User: One residue stands out on this target: a lysine in a loop, flanked by polar side chains and faced by two acidic residues of the starting binder. The target is a DUF2116 family Zn-ribbon domain-containing protein from Flavobacteriia, and the binder is a nanobody. What would make the binder better?
Target sequence: MEKVCLCCKEKIKGRSDKKFCGDACRNEFHNTQNSPYNSLVRNTNRRLKKNYRILAEVALVGGKGRITKSNLIHKGFFFDLFTSIYKTQKGNDYYFIYDLGYLKIAPDLFVVVQKFK
Starting nanobody: QVQLVESGGGSVQAGGSLRLSCAASGYTFIIFAFGWFRQAPGKEREGVAALYRQLGSTYYADSVKGRFTVSLDNAKNTVYLQMNSLKPEDTALYYCAAVDDVVENLLSPSEYGYWGQGTQVTVSA

Reply: That residue is target Lys90. Residues are numbered sequentially along each chain, not by an antibody scheme. The structures here are predicted, and so are the changes in binding, which a computational model estimates from those interfaces; nothing is measured. In the starting model, binder Glu111 forms a salt bridge with Lys90, and binder Asp101 hydrogen-bonds to Thr88 and Asn92 beside it. CDR1 and CDR2 cover greasier ground: Ile30 lies on Tyr86, Tyr94 and Phe96, while Phe32, Gln54 and Leu55 reach Ile105, Val111 and Arg66.

User: Take G113R first, glycine to arginine late in CDR3. How does that variant do?

Reply: Predicted affinity rises, so G113R is carried forward as the incumbent. Gly113 has only a slight contact with target Gln89. Arg113 lies against Gln89 and adds a hydrogen bond to Tyr86. Binder Asp100 loses some contacts nearby, including its bond to the Gln89 backbone. A likely reason for the gain is that a long, polar side chain reaches what glycine cannot.

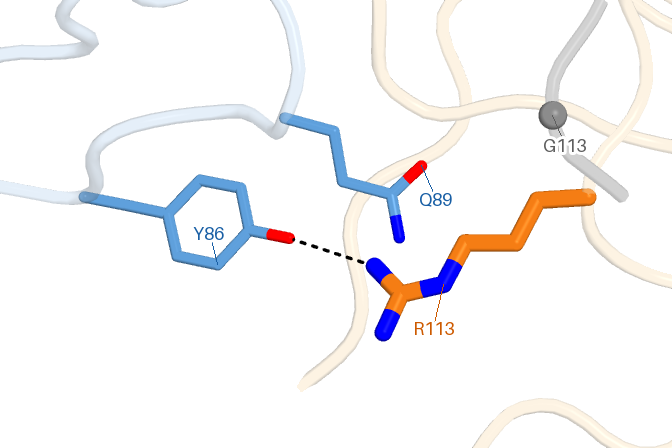
G113R near target Tyr86 and Gln89, with the old side chain in gray, the new one in orange and the target's residues in blue. Throughout, dashed lines are the polar contacts of just the one model drawn; only those that persist from model to model count as bonds in the text.

User: Next, T28E, in CDR1. What does the glutamate do?

Reply: It is predicted to be beneficial, and the incumbent now carries Glu28 too. Thr28 rests on target Lys115; Glu28 touches both Lys115 and Lys117, and the backbone pairing with Phe116 survives. No salt bridge is modelled, but a negative charge plausibly suits a spot between two lysines.

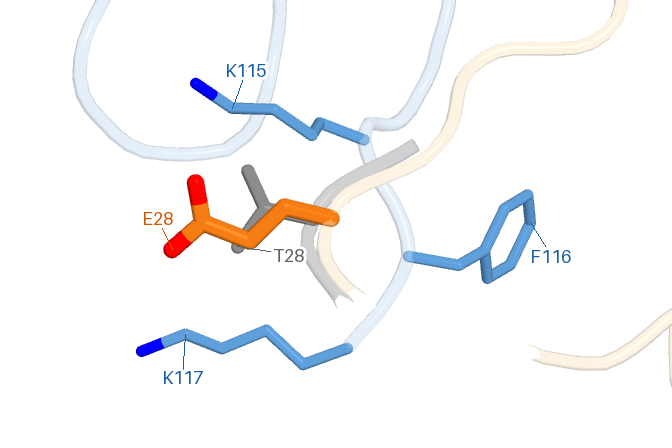
T28E beside target Lys115, Phe116 and Lys117.

User: And R113Y, which puts a tyrosine at the CDR3 position just discussed?

Reply: Predicted affinity falls sharply, and the incumbent keeps Arg113. Tyr113 still lies against target Gln89 but has no hydrogen bond to Tyr86. Phe32 also loses Leu103 and Ile105, some distance away. The missing polar contact probably matters, though it may not explain so large a drop.

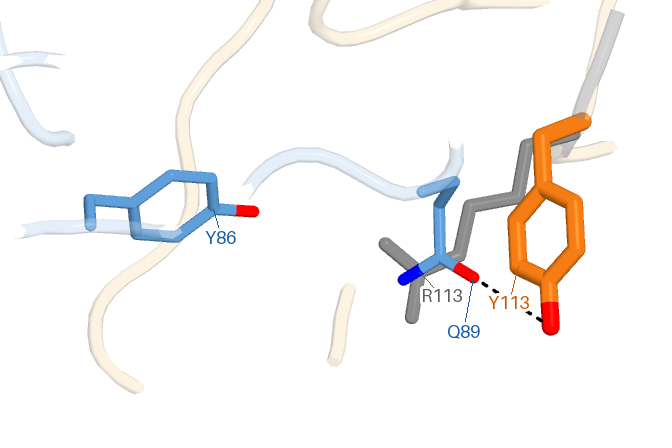
R113Y near target Tyr86 and Gln89.

User: Consider D101R, in the middle of CDR3.

Reply: This swap is predicted to be strongly deleterious, and the incumbent is unchanged. Asp101 hydrogen-bonds to target Thr88, Asn92 and the backbone of Lys90. The model cannot place Arg101 reliably, so its new contacts are unknown. Charge offers a reasonable explanation: arginine brings a second positive group close to Lys90.

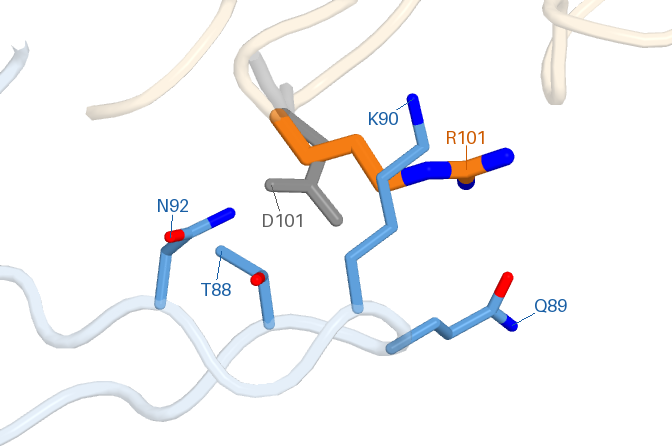
D101R laid onto the earlier design's pose, with target Thr88, Gln89, Lys90 and Asn92.

User: What about E28Y, back in CDR1?

Reply: Predicted affinity falls, so Glu28 stays. Tyr28 keeps every contact Glu28 had: Lys115, Lys117 and the backbone pairing with Phe116. What disappears is the negative charge, which probably accounts for the loss beside two lysines.

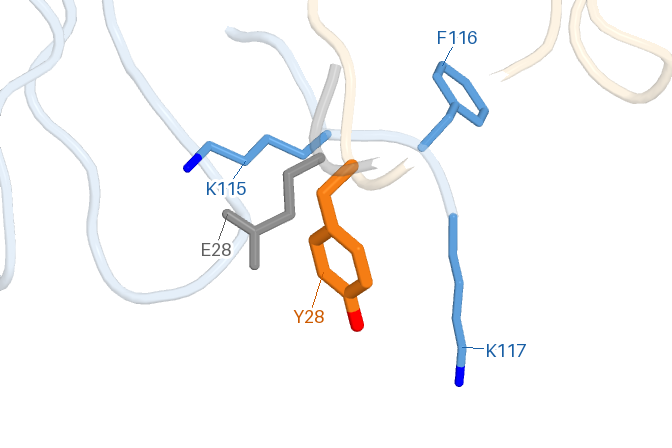
E28Y beside target Lys115, Phe116 and Lys117.

User: Now a double variant in CDR2: Q54F with L55D.

Reply: Together they are predicted to be beneficial, and both join the incumbent. Gln54 touches target Gly65, Val111 and Val113; Phe54 lies on Arg66 and Val111. Leu55 rests on Arg66, Ile105 and Val111, whereas Asp55 forms a salt bridge with Arg66. The opposite charges are an appealing explanation, but this pair alone cannot say which swap helps.

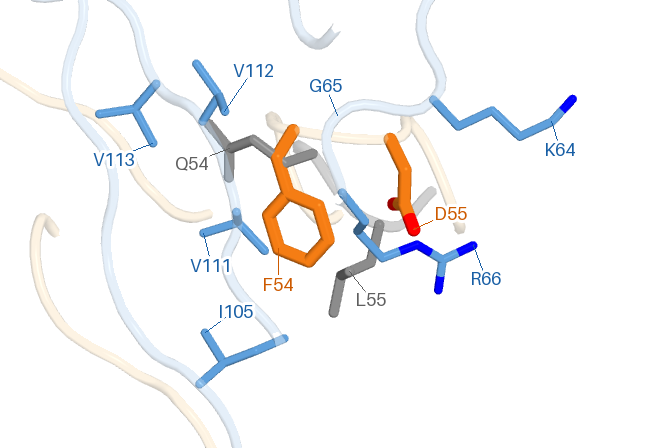
Q54F and L55D near target Lys64, Gly65, Arg66, Ile105 and Val111 to Val113.

User: R53S, right next door?

Reply: Predicted affinity rises again, and Ser53 enters the incumbent. Both Arg53 and Ser53 touch target Phe116, but with serine there, binder Ile31 and Phe34 reach Phe116 as well, and Phe54 gains Val113. The smaller side chain may leave room for these hydrophobic neighbours.

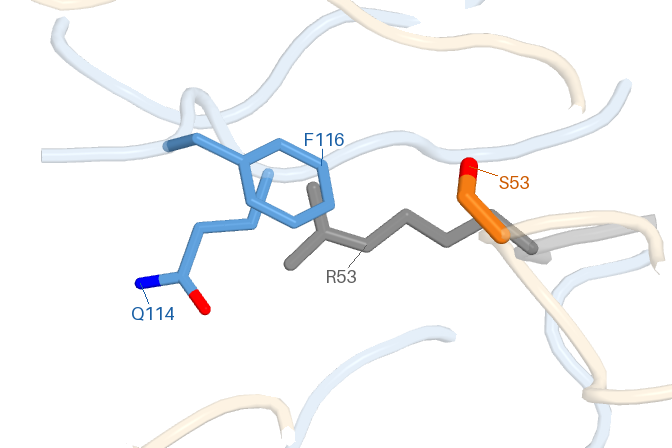
R53S near target Gln114 and Phe116.

User: Then a CDR3 pair, D101Y with R113Q.

Reply: Predicted affinity drops by a large margin, so neither swap is kept. Tyr101 lies against target Thr88, Gln89 and Lys90 but makes none of Asp101's hydrogen bonds. Gln113 only grazes Gln89 and loses Arg113's bond to Tyr86. Lost polar contacts are the likely theme, but the two swaps cannot be told apart here.

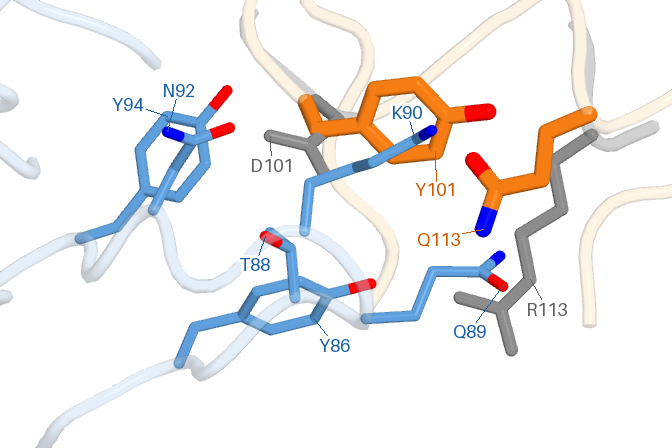
D101Y and R113Q near target Tyr86, Thr88, Gln89, Lys90, Asn92 and Tyr94.

User: How does E111L combined with R113Y fare?

Reply: The pair is predicted to be deleterious, and the incumbent stands. Leu111 has no steady contact with the target, so Glu111's salt bridge with Lys90 is gone. Tyr113 touches Gln89 and Lys90 but lacks the bond to Tyr86. R113Y was harmful alone in an earlier incumbent, so the share due to E111L is unclear.

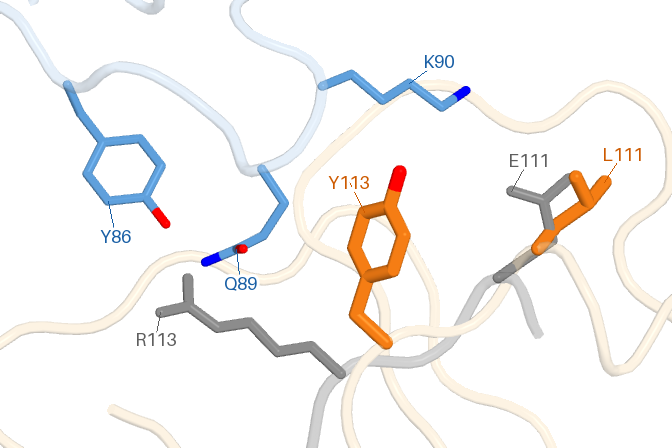
E111L and R113Y near target Tyr86, Gln89 and Lys90.

User: D100W, one position before Asp101?

Reply: Predicted affinity falls heavily, and Asp100 remains. Yet Trp100 keeps the hydrogen bond to target Tyr86 and the backbone bond to Tyr94, and even adds contact with Thr88. Arg113, however, loses its own bond to Tyr86. Tryptophan is much bulkier than aspartate and uncharged, which may disturb this polar cluster.

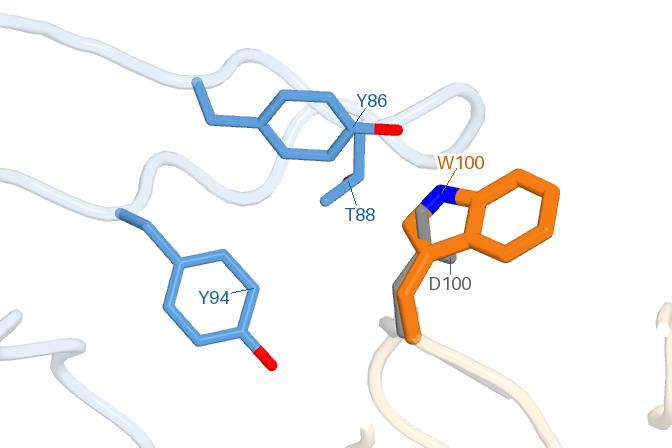
D100W near target Tyr86, Thr88 and Tyr94.

User: F32L, in CDR1?

Reply: This one is predicted to be neutral: about level with the incumbent, which keeps Phe32. Phe32 rests on target Leu103 and Ile105, Leu32 on Leu103 alone. Leucine is smaller but still hydrophobic, and that seems to be enough here.

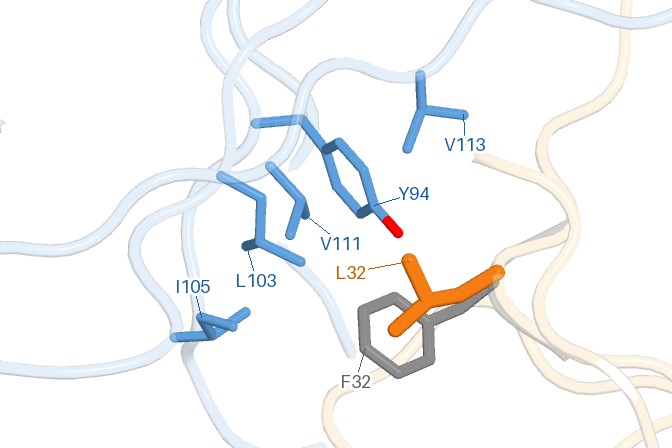
F32L near target Tyr94, Leu103, Ile105, Val111 and Val113.

User: And D101Y by itself?

Reply: Even alone, it is predicted to be severely deleterious, so Asp101 stays. Tyr101 touches target Thr88 and Lys90 but loses the hydrogen bonds to Thr88, Asn92 and the Lys90 backbone. This shows that D101Y is enough for a large loss without R113Q, whose own effect stays open. Tyrosine lacks aspartate's charge, a probable handicap beside Lys90.

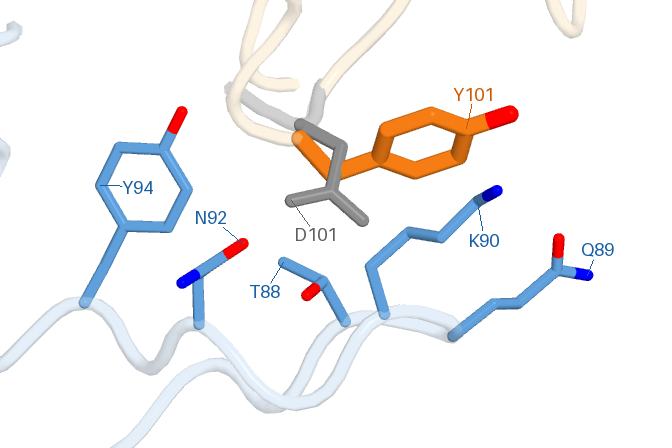
D101Y near target Thr88, Gln89, Lys90, Asn92 and Tyr94.

User: Consider Y52S with S53G in CDR2.

Reply: Predicted affinity falls, and the incumbent keeps both residues. Tyr52 has only a faint contact with target Arg66, and Ser52 has none. Gly53 loses Ser53's contact with Phe116. Both swaps trim side chains, so lost surface is a plausible cause, but the blame cannot be divided.

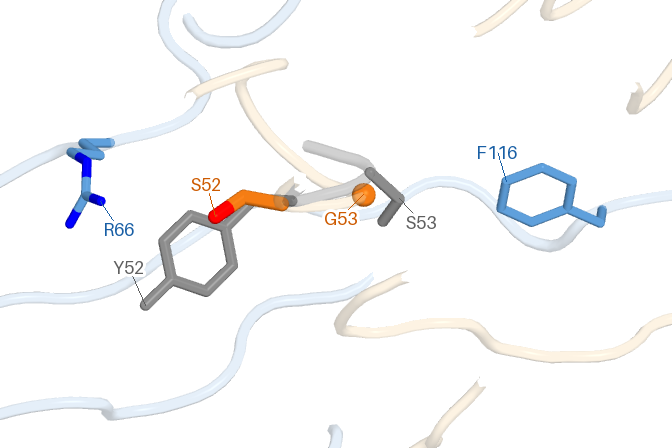
Y52S and S53G near target Arg66 and Phe116.

User: F34W together with F54H?

Reply: The combination is predicted to be deleterious and is not adopted. Trp34 loses Phe34's contact with target Phe116, as do Ile31 and Ser53. His54 gains a hydrogen bond to Arg66 and touches Gly65, but leaves Val113. The new bond evidently doesn't make up for the rest, and neither swap can be singled out.

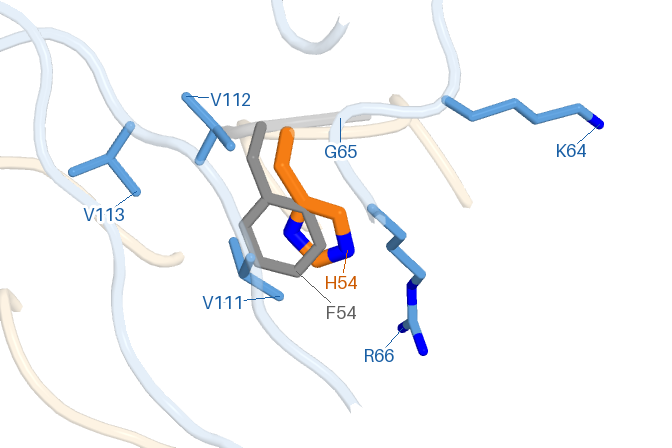
F54H, from the variant with F34W, near target Lys64, Gly65, Arg66 and Val111 to Val113.

User: D100H, then?

Reply: It is deleterious by prediction, so Asp100 stays. His100 touches target Tyr86 and Thr88 and keeps the backbone bond to Tyr94, but its side chain no longer hydrogen-bonds to Tyr86, and neither does Arg113. As with D100W, the replacement is larger and lacks aspartate's negative charge, a likely drawback.

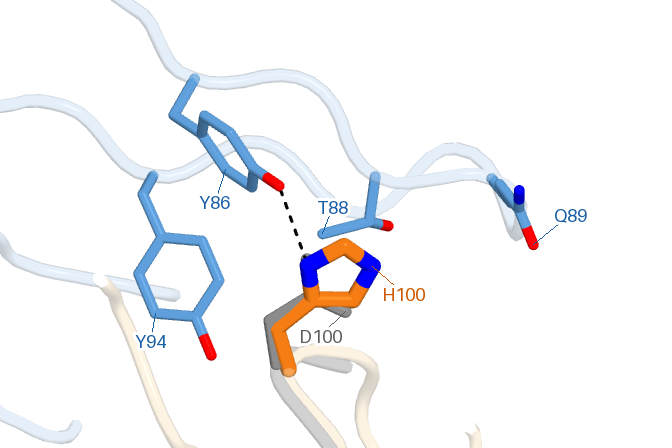
D100H near target Tyr86, Thr88, Gln89 and Tyr94.

User: What of I30Y with Y114F?

Reply: Predicted affinity plunges, and the incumbent holds. Ile30 sits on target Tyr86, Tyr94 and Phe96; Tyr30 keeps only Tyr94. Tyr114 merely brushes Tyr86, and Phe114 touches nothing steadily. The lost hydrophobic contact at position 30 looks the likelier cause, but the swaps were not separated.

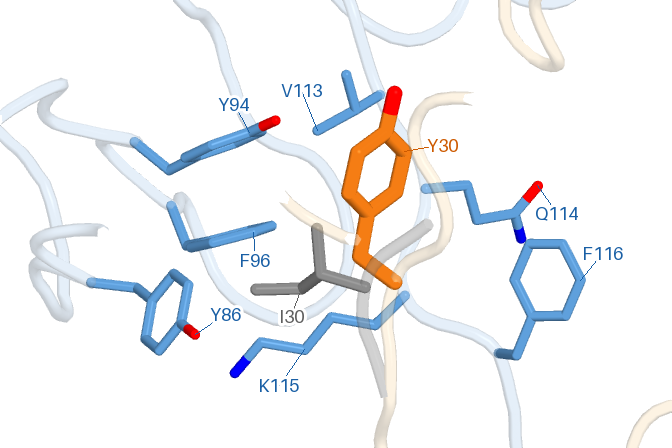
I30Y, from the variant with Y114F, near target Tyr86, Tyr94, Phe96 and Val113 to Phe116.

User: F54I, at the CDR2 phenylalanine?

Reply: Predicted affinity falls steeply, so Phe54 is retained. Phe54 spans target Arg66, Val111 and Val113, while Ile54 reaches only Val111. Phe32 also loses Leu103 and Ile105. Isoleucine is hydrophobic too, so the larger aromatic ring is probably what counts.

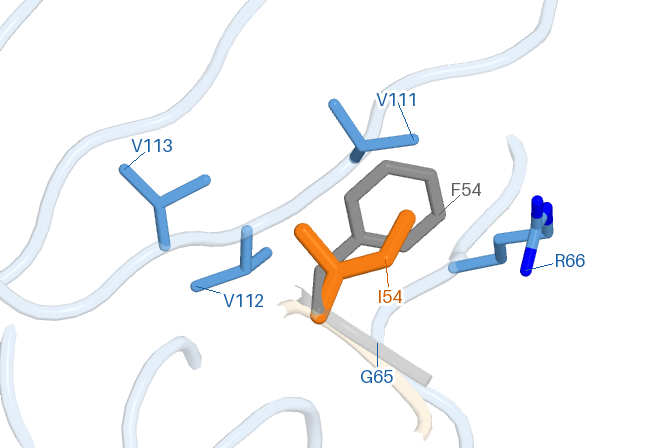
F54I near target Gly65, Arg66 and Val111 to Val113.

User: And D55L, beside it?

Reply: Predicted affinity falls, and Asp55 stays. Leu55 touches target Lys64 and Arg66 but gives up the salt bridge with Arg66. This single swap supports Asp55 as a useful part of the earlier CDR2 pair: a negative charge apparently suits Arg66 better than a greasy side chain.

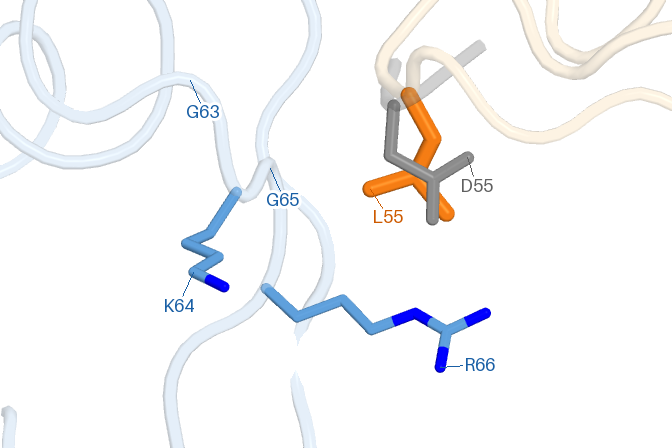
D55L near target Gly63, Lys64, Gly65 and Arg66.

User: Which design is best overall?

Reply: The one that took on R53S. It differs from the start by T28E, R53S, Q54F, L55D and G113R, and its predicted affinity is far higher than the starting design's.
Best design: QVQLVESGGGSVQAGGSLRLSCAASGYEFIIFAFGWFRQAPGKEREGVAALYSFDGSTYYADSVKGRFTVSLDNAKNTVYLQMNSLKPEDTALYYCAAVDDVVENLLSPSEYRYWGQGTQVTVSA

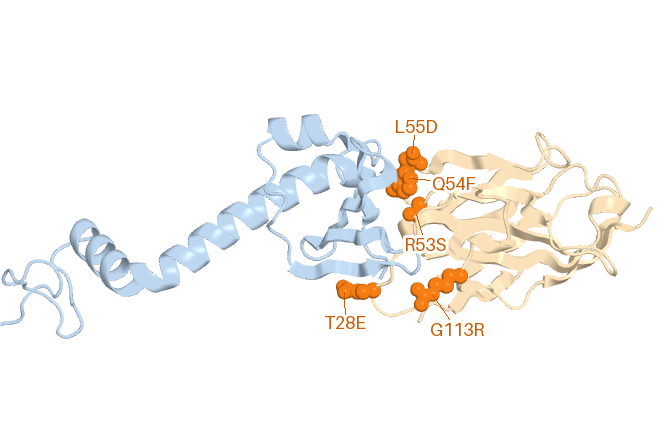
The whole complex, target in pale blue and binder in pale orange, with the side chains that differ from the start as orange spheres.

User: So what does this target want from a binder?

Reply: The predictions favor matching charge and shape patch by patch. Around target Lys90, they favor aspartate at binder position 101: arginine and tyrosine both cost heavily. Aspartate is also preferred at 100, where tryptophan and histidine lose. Arginine at 113 beats glycine and tyrosine, apparently by reaching Tyr86. Glu111 pairs with Lys90, but its value was never isolated.

At the basic edges, acids do well: Glu28 near Lys115 and Lys117, and Asp55 against Arg66. Over the valines at 111 and 113, a broad aromatic at position 54 is favored, with isoleucine a poor substitute. Phe116 seems to suit a small serine at 53 with hydrophobic neighbours around it, though going down to glycine was tried only alongside Y52S. Position 32 tolerates leucine as well as phenylalanine, and Ile30 is probably best left hydrophobic, with the doubt that its only test was a double variant.

What to avoid, then, is placing positive charge beside Lys90, trading acids for greasy or aromatic side chains next to the target's basic residues, and judging a swap by contact alone: Tyr28 kept all its contacts and still lost predicted affinity. Whether any of these designs really binds remains unknown.